Client: The target is a bacterial peptidase S24/S26A/S26B/S26C domain-containing protein.

Target sequence: METLEEAVRRLIKSSYGSVSKFSDVIGIPATSIYSALDRGLANTRTELTDKIYRELNIDWETARLDDDFRELKLKSQTANQFFDCPLYGSIAAGTPIEMIEIEDTFPIPSEMHARYPKAFLLRIKGESMNRVLPNGCMALVDPCETIEYDGEPYAVCVNGYDATVKRVRALANGFKLVPDSTDPTYKPVVYDYGVEGTEVITVIGRVVWYCVPFDWSF

Starting minibinder: QSKSELLKGKSLFKIVKKIRKEIEKYLKEEGIEGQFLLLVDPIAENIYEANVYDTKNGIAYEVEVTIR

In silico complex, binder last:
């Protein structure tokens, strides 16, 4: 498939006819453009290369990935209704959810609300679940007190403090909280209540859905 | 989970970012304006289902995206 360097060469040729003409348009010497292409674009980002990307409408972070984008296919388009779902920035154990001040409301598909009528949104912070829950997304949490689906993502409080989301495994006398992250510094933690001083895990609910608003910045 | 296995160690964050950019481009080219939400699920190796919800106009789009 086409490399980033090949794509830049192709777009310059198709849109401007030559590197020389492109050079005149963006005010960068042609020798500097050739040098950047020869050196490689995927591993470095400079003010010079940003001018190239801006003129060519290239998103460098996306275009430098190993995966080649091939096809976007519209499968369906349907009418849909939305429910304004409460969004919480933080949740602590011991307070009924309806008594906690909401951060905002946020629309979710009405079929999600119909399926999970008691569910609420929790904003996901950090990278500990970034393989399945992007940092900054809103997770739909269906309230529950037990781990019915072992190893699935749950919102839990540690010693009643602000809820976090991890994959949760039930143990004979406790819980194992497991991150799902590309960052190996996030490690599983075992909470064994047979050990004195073990922090108490309160299950808040199961993550059943998520969304990312389009104003979510790169 | 099976979704994690389909990602093959890739970050969902990076994939969502790429897919959102492509969907924004498509919507702009089609002259579609709205207020959008995005959900991306891997459904096979290098194949993703993107659900795009236009909350302003009451439309849901199901988009299949292939990346290599």
């Amino acid at each position: 498939m086409e490399t980033l360097e090949e794509a830049v060469r192709r777009l310059i040729k198709s849109s401007y006819g030559s590197v020389s003409k492109f050079s005149d348009v963006i005010g960068i010497p042609a020798t500097s453009i050739y040098s950047a292409l020869d050196r490689g674009l995927a591993n470095t980002r400079t003010e010079l290369t940003d001018k190239i990307y801006r003129e060519l409408n290239i998103d460098w972070e996306t275009a430098r990935l190993d995966d080649d984008f091939r096809e976007l296919k519209l499968k369906s388009q349907t009418a849909n209704q939305f429910f304004d779902c409460p969004l919480y920035g933080s949740i602590a154990a011991g307070t009924p959810i309806e008594m906690i001040e909401i951060e905002d409301t946020f629309p979710i598909p009405s079929e999600m609300h119909a399926r999970y009528p008691k569910a609420f949104l929790l904003r996901i912070k950090g990278e500990s679940m970034n393989r399945v829950l992007p940092n900054g997304c809103m997770a739909l949490v269906d309230p529950c007190e037990t781990i019915e689906y072992d190893g699935e993502p749950y919102a839990v409080c540690v010693n009643g403090y602000d809820a976090t989301v991890k994959r949760v495994r039930a143990l004979a006398n406790g819980f194992k909280l497991v991150p799902d992250s590309t960052d190996p510094t996030y490690k599983p933690v075992v909470y064994d209540y047979g050990v004195e001083g073990t922090e108490v895990i309160t299950v808040i609910g199961r993550v059943v859905w998520y969304c990312v608003p389009f104003d979510w910045s790169f | 989970q099976s979704k994690s296995e389909l990602l093959k160690g890739k970050s969902l964050f990076k994939i969502v970012k790429k897919i959102r950019k492509e969907i924004e481009k498509y919507l702009k080219e089609e002259g579609i304006e709205g207020q959008f939400l995005l959900l991306v699920d891997p459904i096979a190796e290098n194949i993703y289902e993107a659900n795009v919800y236009d909350t302003k106009n009451g439309i849901a789009y199901e988009v299949e995206v292939t990346i290599r």

Consultant: Every structure and outcome here is a computed prediction, untested by experiment.

Client: Does the binder replacement Ile59→Lys count as stronger, weaker or no change?

Consultant: No change is predicted, so the starting design stays. Ile59, on the binder's third strand, rests against target Gln77. Lysine only grazes that residue and its neighbours, suggesting this packing matters little.

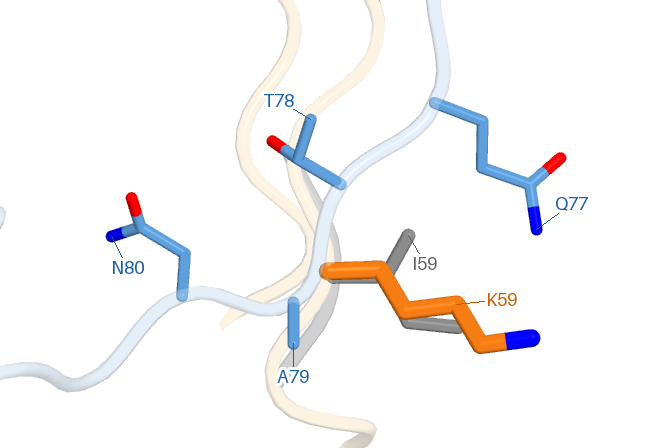
Ile59→Lys near target Gln77, Thr78 and Asn80, with the old side chain gray, the new one orange and target residues blue. Each close-up shows one of several predicted models, with close polar atoms joined by dashes; the discussion ignores those that don't recur across predictions.

Client: Does Glu62→Asp/Ile67→Val outperform the starting design?

Consultant: No, they are predicted to bind alike, and neither replacement is kept. On the third strand, the shorter Asp62 keeps the backbone hydrogen bonds to target Lys75 and Ser76 but loses a side-chain bond to the latter. Val67 still meets target Phe69 and adds Asp68.

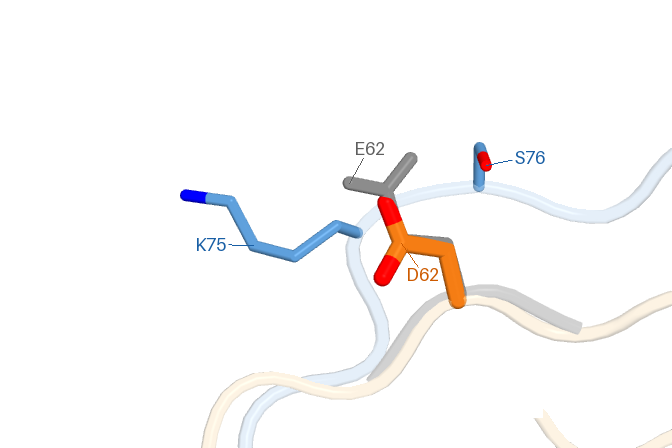
Glu62→Asp beside target Lys75 and Ser76.

Client: With Leu39→Asn, is binding tightened or loosened?

Consultant: Greatly tightened, the predictions say, making this the best design so far. Leucine, on the binder's first strand, lies against target Trp209 and Tyr210. Asparagine keeps the tryptophan contact and hydrogen-bonds to the tyrosine's backbone. Its amide probably satisfies a polar group that leucine can only cover.

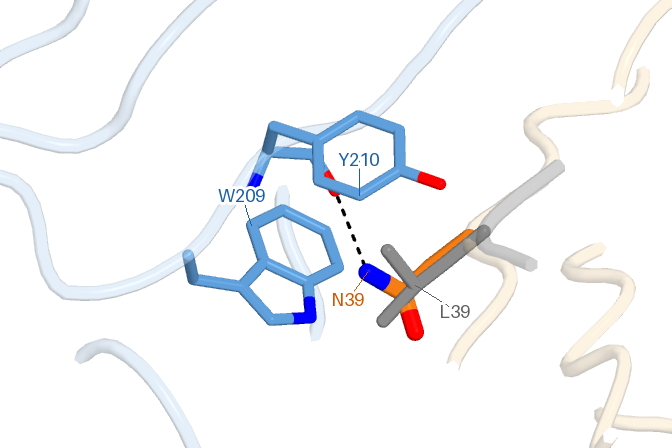
Leu39→Asn beside target Trp209 and Tyr210.

Client: After Val16→Ile/Phe36→Leu, how well does it bind?

Consultant: Far less well, by prediction, so both are dropped. On the second helix, Ile16 keeps target Trp216 and adds Pro134 and Tyr210. On the first strand, Leu36 retains backbone pairing and packing with target Phe214. Binder Lys17 and Leu27 lose touch with target Trp216 and Phe214 respectively, but the contacts don't clearly explain so large a fall.

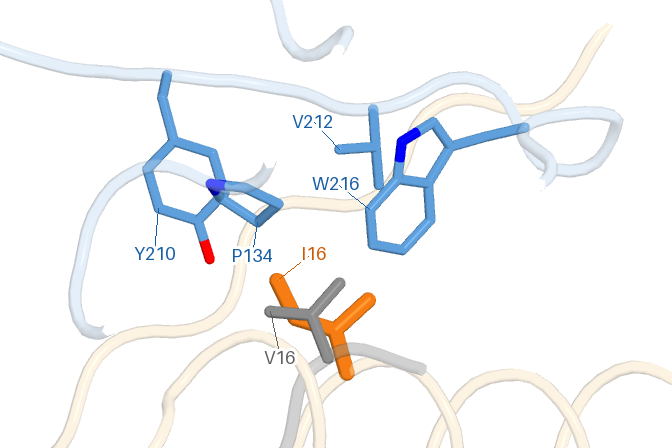
Val16→Ile among target Pro134, Tyr210, Val212 and Trp216.

Client: Would you expect Tyr26→His to loosen the hold?

Consultant: No, the modelled hold is about the same, and tyrosine stays. From the second helix it only brushes target Leu72 and Leu74. Histidine settles against the former, to no evident benefit.

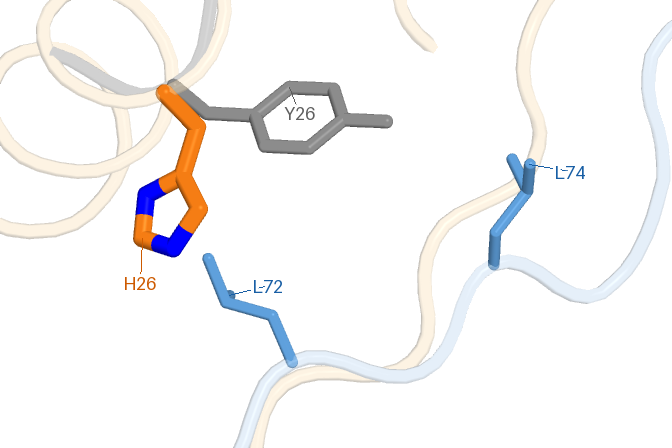
Tyr26→His near target Leu72 and Leu74.

Client: Where does Gln1→Met belong: stronger, weaker or no change?

Consultant: No change in predicted binding, so it is left out. Neither side chain makes lasting contact with the target from this end of the binder.

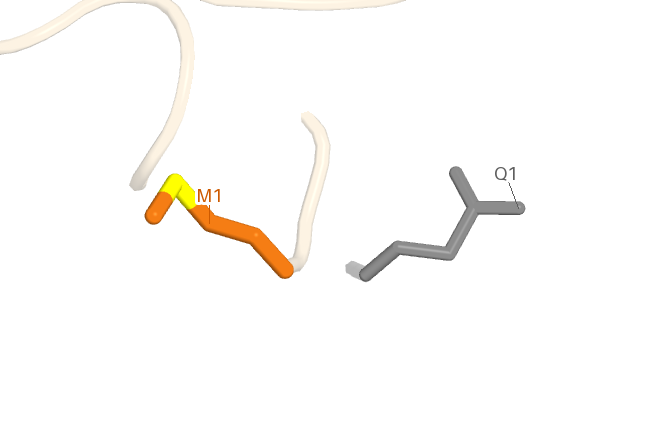
Gln1→Met, with no target residue close enough to draw.

Client: Does Glu22→Arg/Ile67→Met outperform the best design so far?

Consultant: Yes, it is predicted to bind better, and both carry forward. Glu22, on the second helix, puts a negative charge near target Asp66. Arginine forms a salt bridge there instead and lies along target Leu65, Phe69 and Leu72. Met67 rests on target Phe69, where isoleucine in this background only skims Asp68. Turning repulsion into attraction is a plausible cause, though this round cannot separate the replacements.

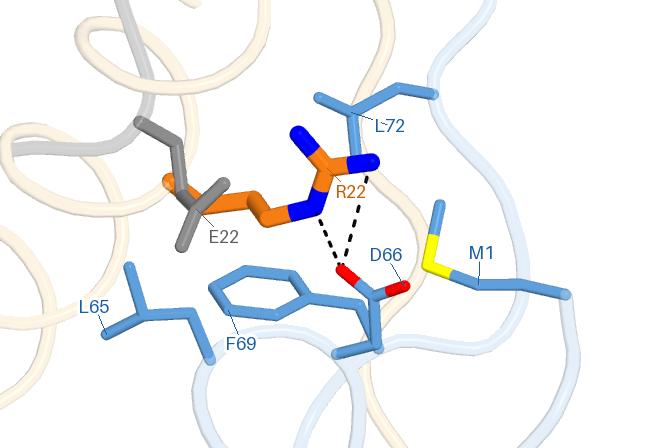
Glu22→Arg among target Leu65, Asp66, Phe69 and Leu72.

Client: Does Asp54→Phe/Val65→Tyr tighten or loosen binding?

Consultant: It loosens predicted binding sharply and is discarded. Beforehand, Asp54 on the second strand hardly reaches target Phe82, while Val65 on the third sits against target Phe69 and Leu72. The variant cannot be placed reliably, so crowding by the new rings is only a guess.

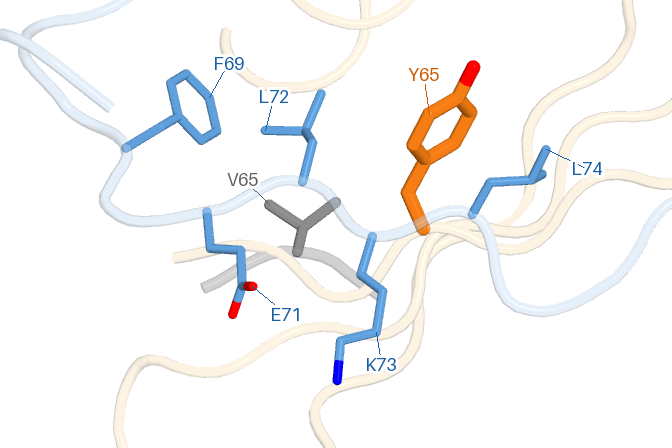
Val65→Tyr laid onto the earlier design's pose, near target Phe69, Leu72 and Leu74.

Client: How well does it bind after Arg22→Lys/Asn39→Glu?

Consultant: Less well in the predictions, so arginine and asparagine stay. Lys22 preserves the salt bridge to target Asp66 but loses Leu65. Glu39 hydrogen-bonds to target Trp209 rather than the Tyr210 backbone. Unlike an amide, a carboxylate cannot donate a hydrogen bond, which may matter, but either replacement could be responsible.

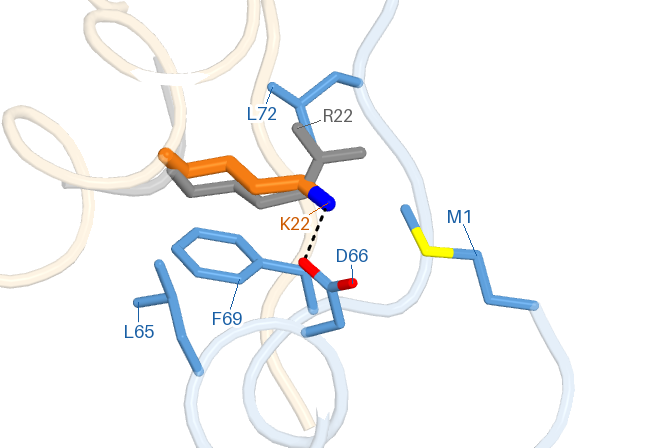
Arg22→Lys among target Leu65, Asp66, Phe69 and Leu72.

Client: Should Leu38→Ile loosen the hold?

Consultant: No, the expected hold is unchanged, and leucine remains. Both isomers pair the first strand's backbone with target Val212 and offer similar hydrophobic surface to that residue and Phe214.

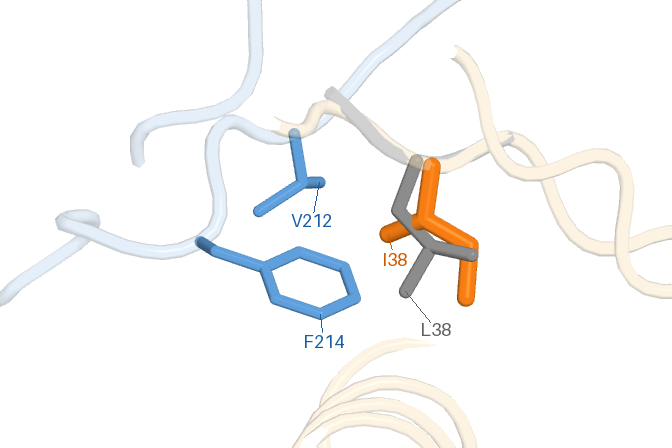
Leu38→Ile beside target Val212 and Phe214.

Client: How would you class Lys17→Val: stronger, weaker or no change?

Consultant: No change, as computed, so lysine stays. From the second helix it reaches target Trp216 and Phe218. The shorter valine meets only the tryptophan, so the other contact looks dispensable.

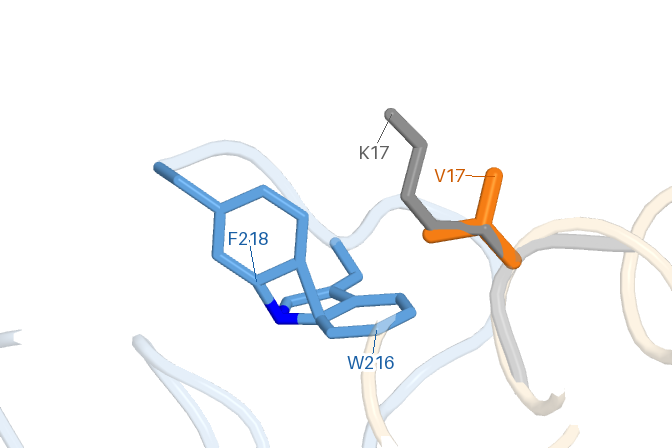
Lys17→Val near target Trp216 and Phe218.

Client: Does Leu38→Tyr/Glu62→Lys beat the best design so far?

Consultant: No, predicted binding is similar, and neither is adopted. Tyr38 gives up packing against target Val212 and Phe214, and binder Ile23, Leu27 and Val52 also leave that ring. Lys62 still lies against target Lys75 despite the charge reversal. Both positions keep their backbone pairing, which may explain the tolerance.

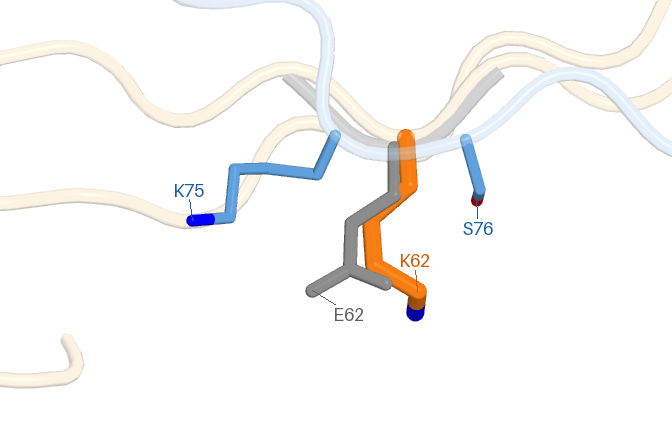
Glu62→Lys beside target Lys75 and Ser76.

Client: With Phe13→Thr/Val63→Leu/Val65→Met, is binding tighter or looser?

Consultant: Tighter, as modelled, and all three carry forward. On the second helix, Thr13 keeps phenylalanine's contacts with target Pro134 and Trp216, loses Asn130 and Phe218, and hydrogen-bonds to Glu127 and the Asn135 backbone. A hydroxyl may suit this partly polar spot better than a ring. On the third strand, Leu63 shifts from target Leu72 to Leu74, while Met65 retains target Phe69 and Leu72. The gain belongs to the set.

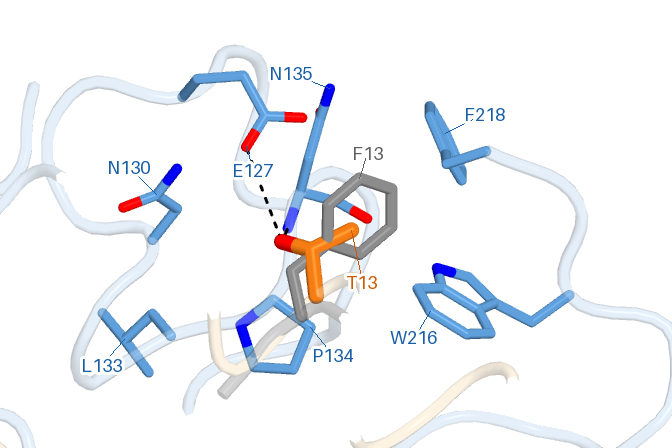
Phe13→Thr among target Glu127, Pro134, Asn135 and Trp216.

Client: After Thr13→Leu/Arg22→Lys/Arg68→Lys, how well does it bind?

Consultant: Much less well, by prediction, so none is kept. Leu13 cannot make threonine's hydrogen bonds. Lys22 again keeps its salt bridge but loses target Leu65. At the binder's tail, Lys68 loses arginine's bonds to the backbone of target Met1 and Phe69. Each loss could contribute.

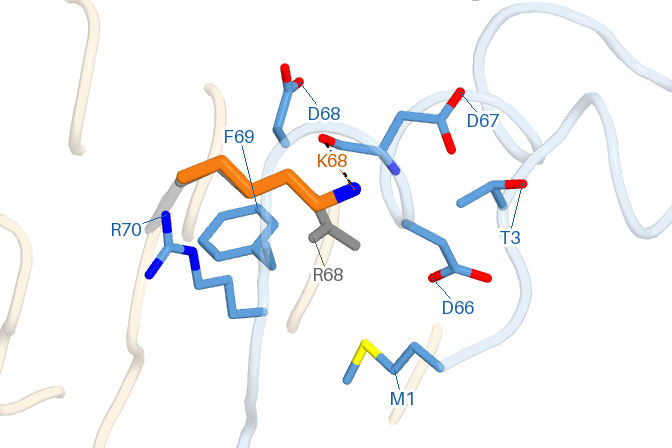
Arg68→Lys near target Met1, Asp67, Asp68, Phe69 and Arg70.

Client: Would you expect Leu37→Lys/Met67→Trp to loosen the hold?

Consultant: Yes, the predicted hold is far weaker, and both are rejected. Leu37, on the first strand, normally meets target Phe106 and Pro213, and Met67 meets target Phe69. Charge in a hydrophobic patch or excess bulk could be to blame, but no trustworthy arrangement of the complex emerges to tell us.

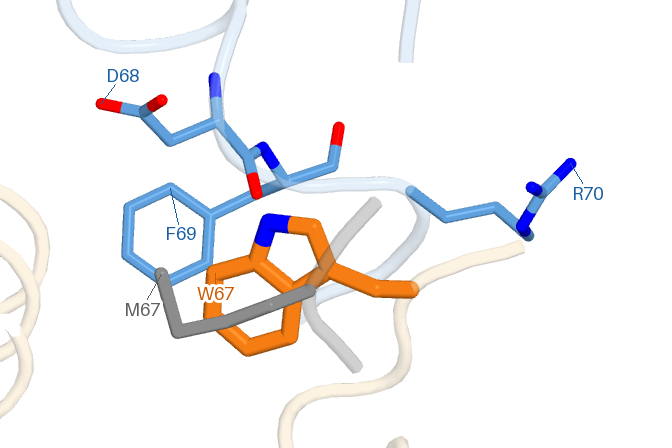
Met67→Trp laid onto the earlier design's pose, near target Asp68, Phe69 and Arg70.

Client: Is Thr13→Asp/Thr66→Ser stronger, weaker or unchanged?

Consultant: Much weaker in the predictions, so both threonines stay. Aspartate would put a negative charge by target Glu127, where Thr13 hydrogen-bonds. Thr66 pairs the third strand with target Arg70 and Glu71, and serine generally favors strands less. Both explanations are tentative, since the variant's placement is uncertain.

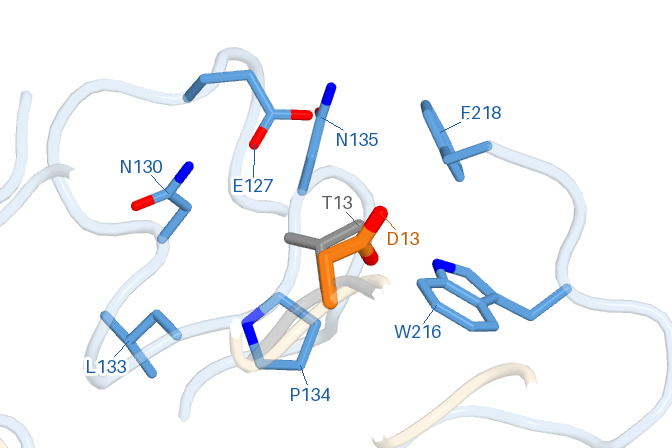
Thr13→Asp laid onto the earlier design's pose, near target Glu127, Pro134 and Asn135.

Client: Does Leu37→Met outperform the best design so far?

Consultant: No, their computed binding is alike, so leucine stays. Methionine keeps target Phe106, loses Pro213 and spreads to Phe82, Pro107, Ile108, Pro109 and Cys211. Touching more residues need not improve a design.

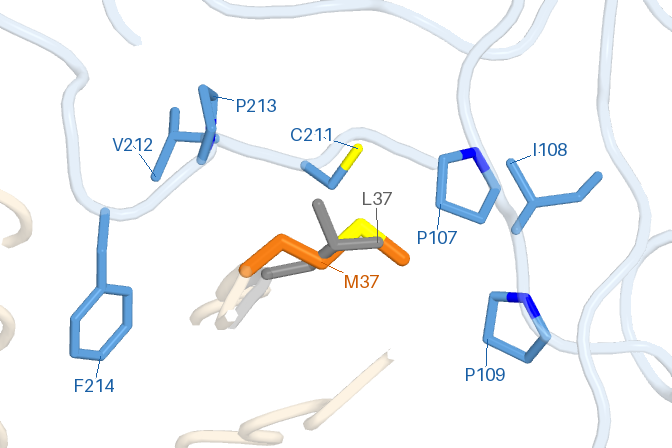
Leu37→Met near target Pro107, Ile108, Pro109, Cys211 and Pro213.

Client: Which design is best overall?

Consultant: The one carrying Phe13→Thr/Glu22→Arg/Leu39→Asn/Val63→Leu/Val65→Met/Ile67→Met, which is predicted to bind far better than the start.

Its sequence: QSKSELLKGKSLTKIVKKIRKRIEKYLKEEGIEGQFLLNVDPIAENIYEANVYDTKNGIAYELEMTMR

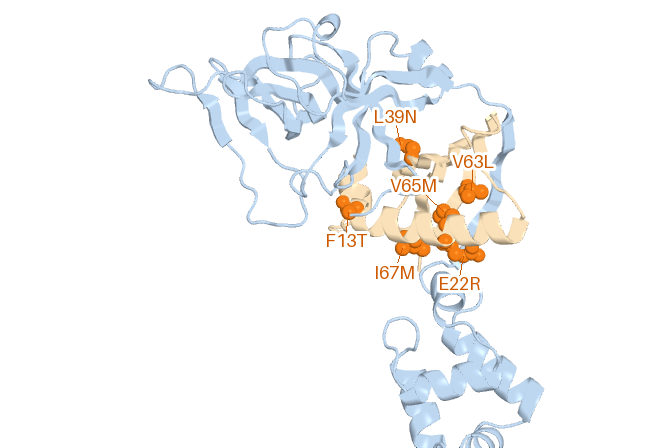
The final complex, with the target pale blue, the binder pale orange and side chains that differ from the start as orange spheres.

Client: What does this target want from a binder?

Consultant: The predictions favor two stretches of backbone pairing: binder residues 36 to 40 along target Tyr210 to Phe214, and binder residues 58 to 68 along target Asp68 to Asn80. Around them, binder side chains cover target Phe69, Leu72, Pro134, Phe214 and Trp216.

The clearest preference is a small neutral amide at binder position 39, bonding to the target's Tyr210 backbone. With less certainty, because they change in groups, the predictions favor threonine at 13 beside target Glu127, arginine at 22 beside target Asp66, arginine retained at 68, and leucine or methionine at 63, 65 and 67. Binder position 37 accepts either of those hydrophobic residues, and 1, 17, 26, 38, 59 and 62 tolerate the replacements tried.

They disfavor designs with acids at binder positions 13, 22 or 39, leucine at 13, lysine at 22 or 37, large rings at 54, 65 or 67, or Ile16 with Leu36. Each of those warnings comes from combined replacements, so none is established for a single residue.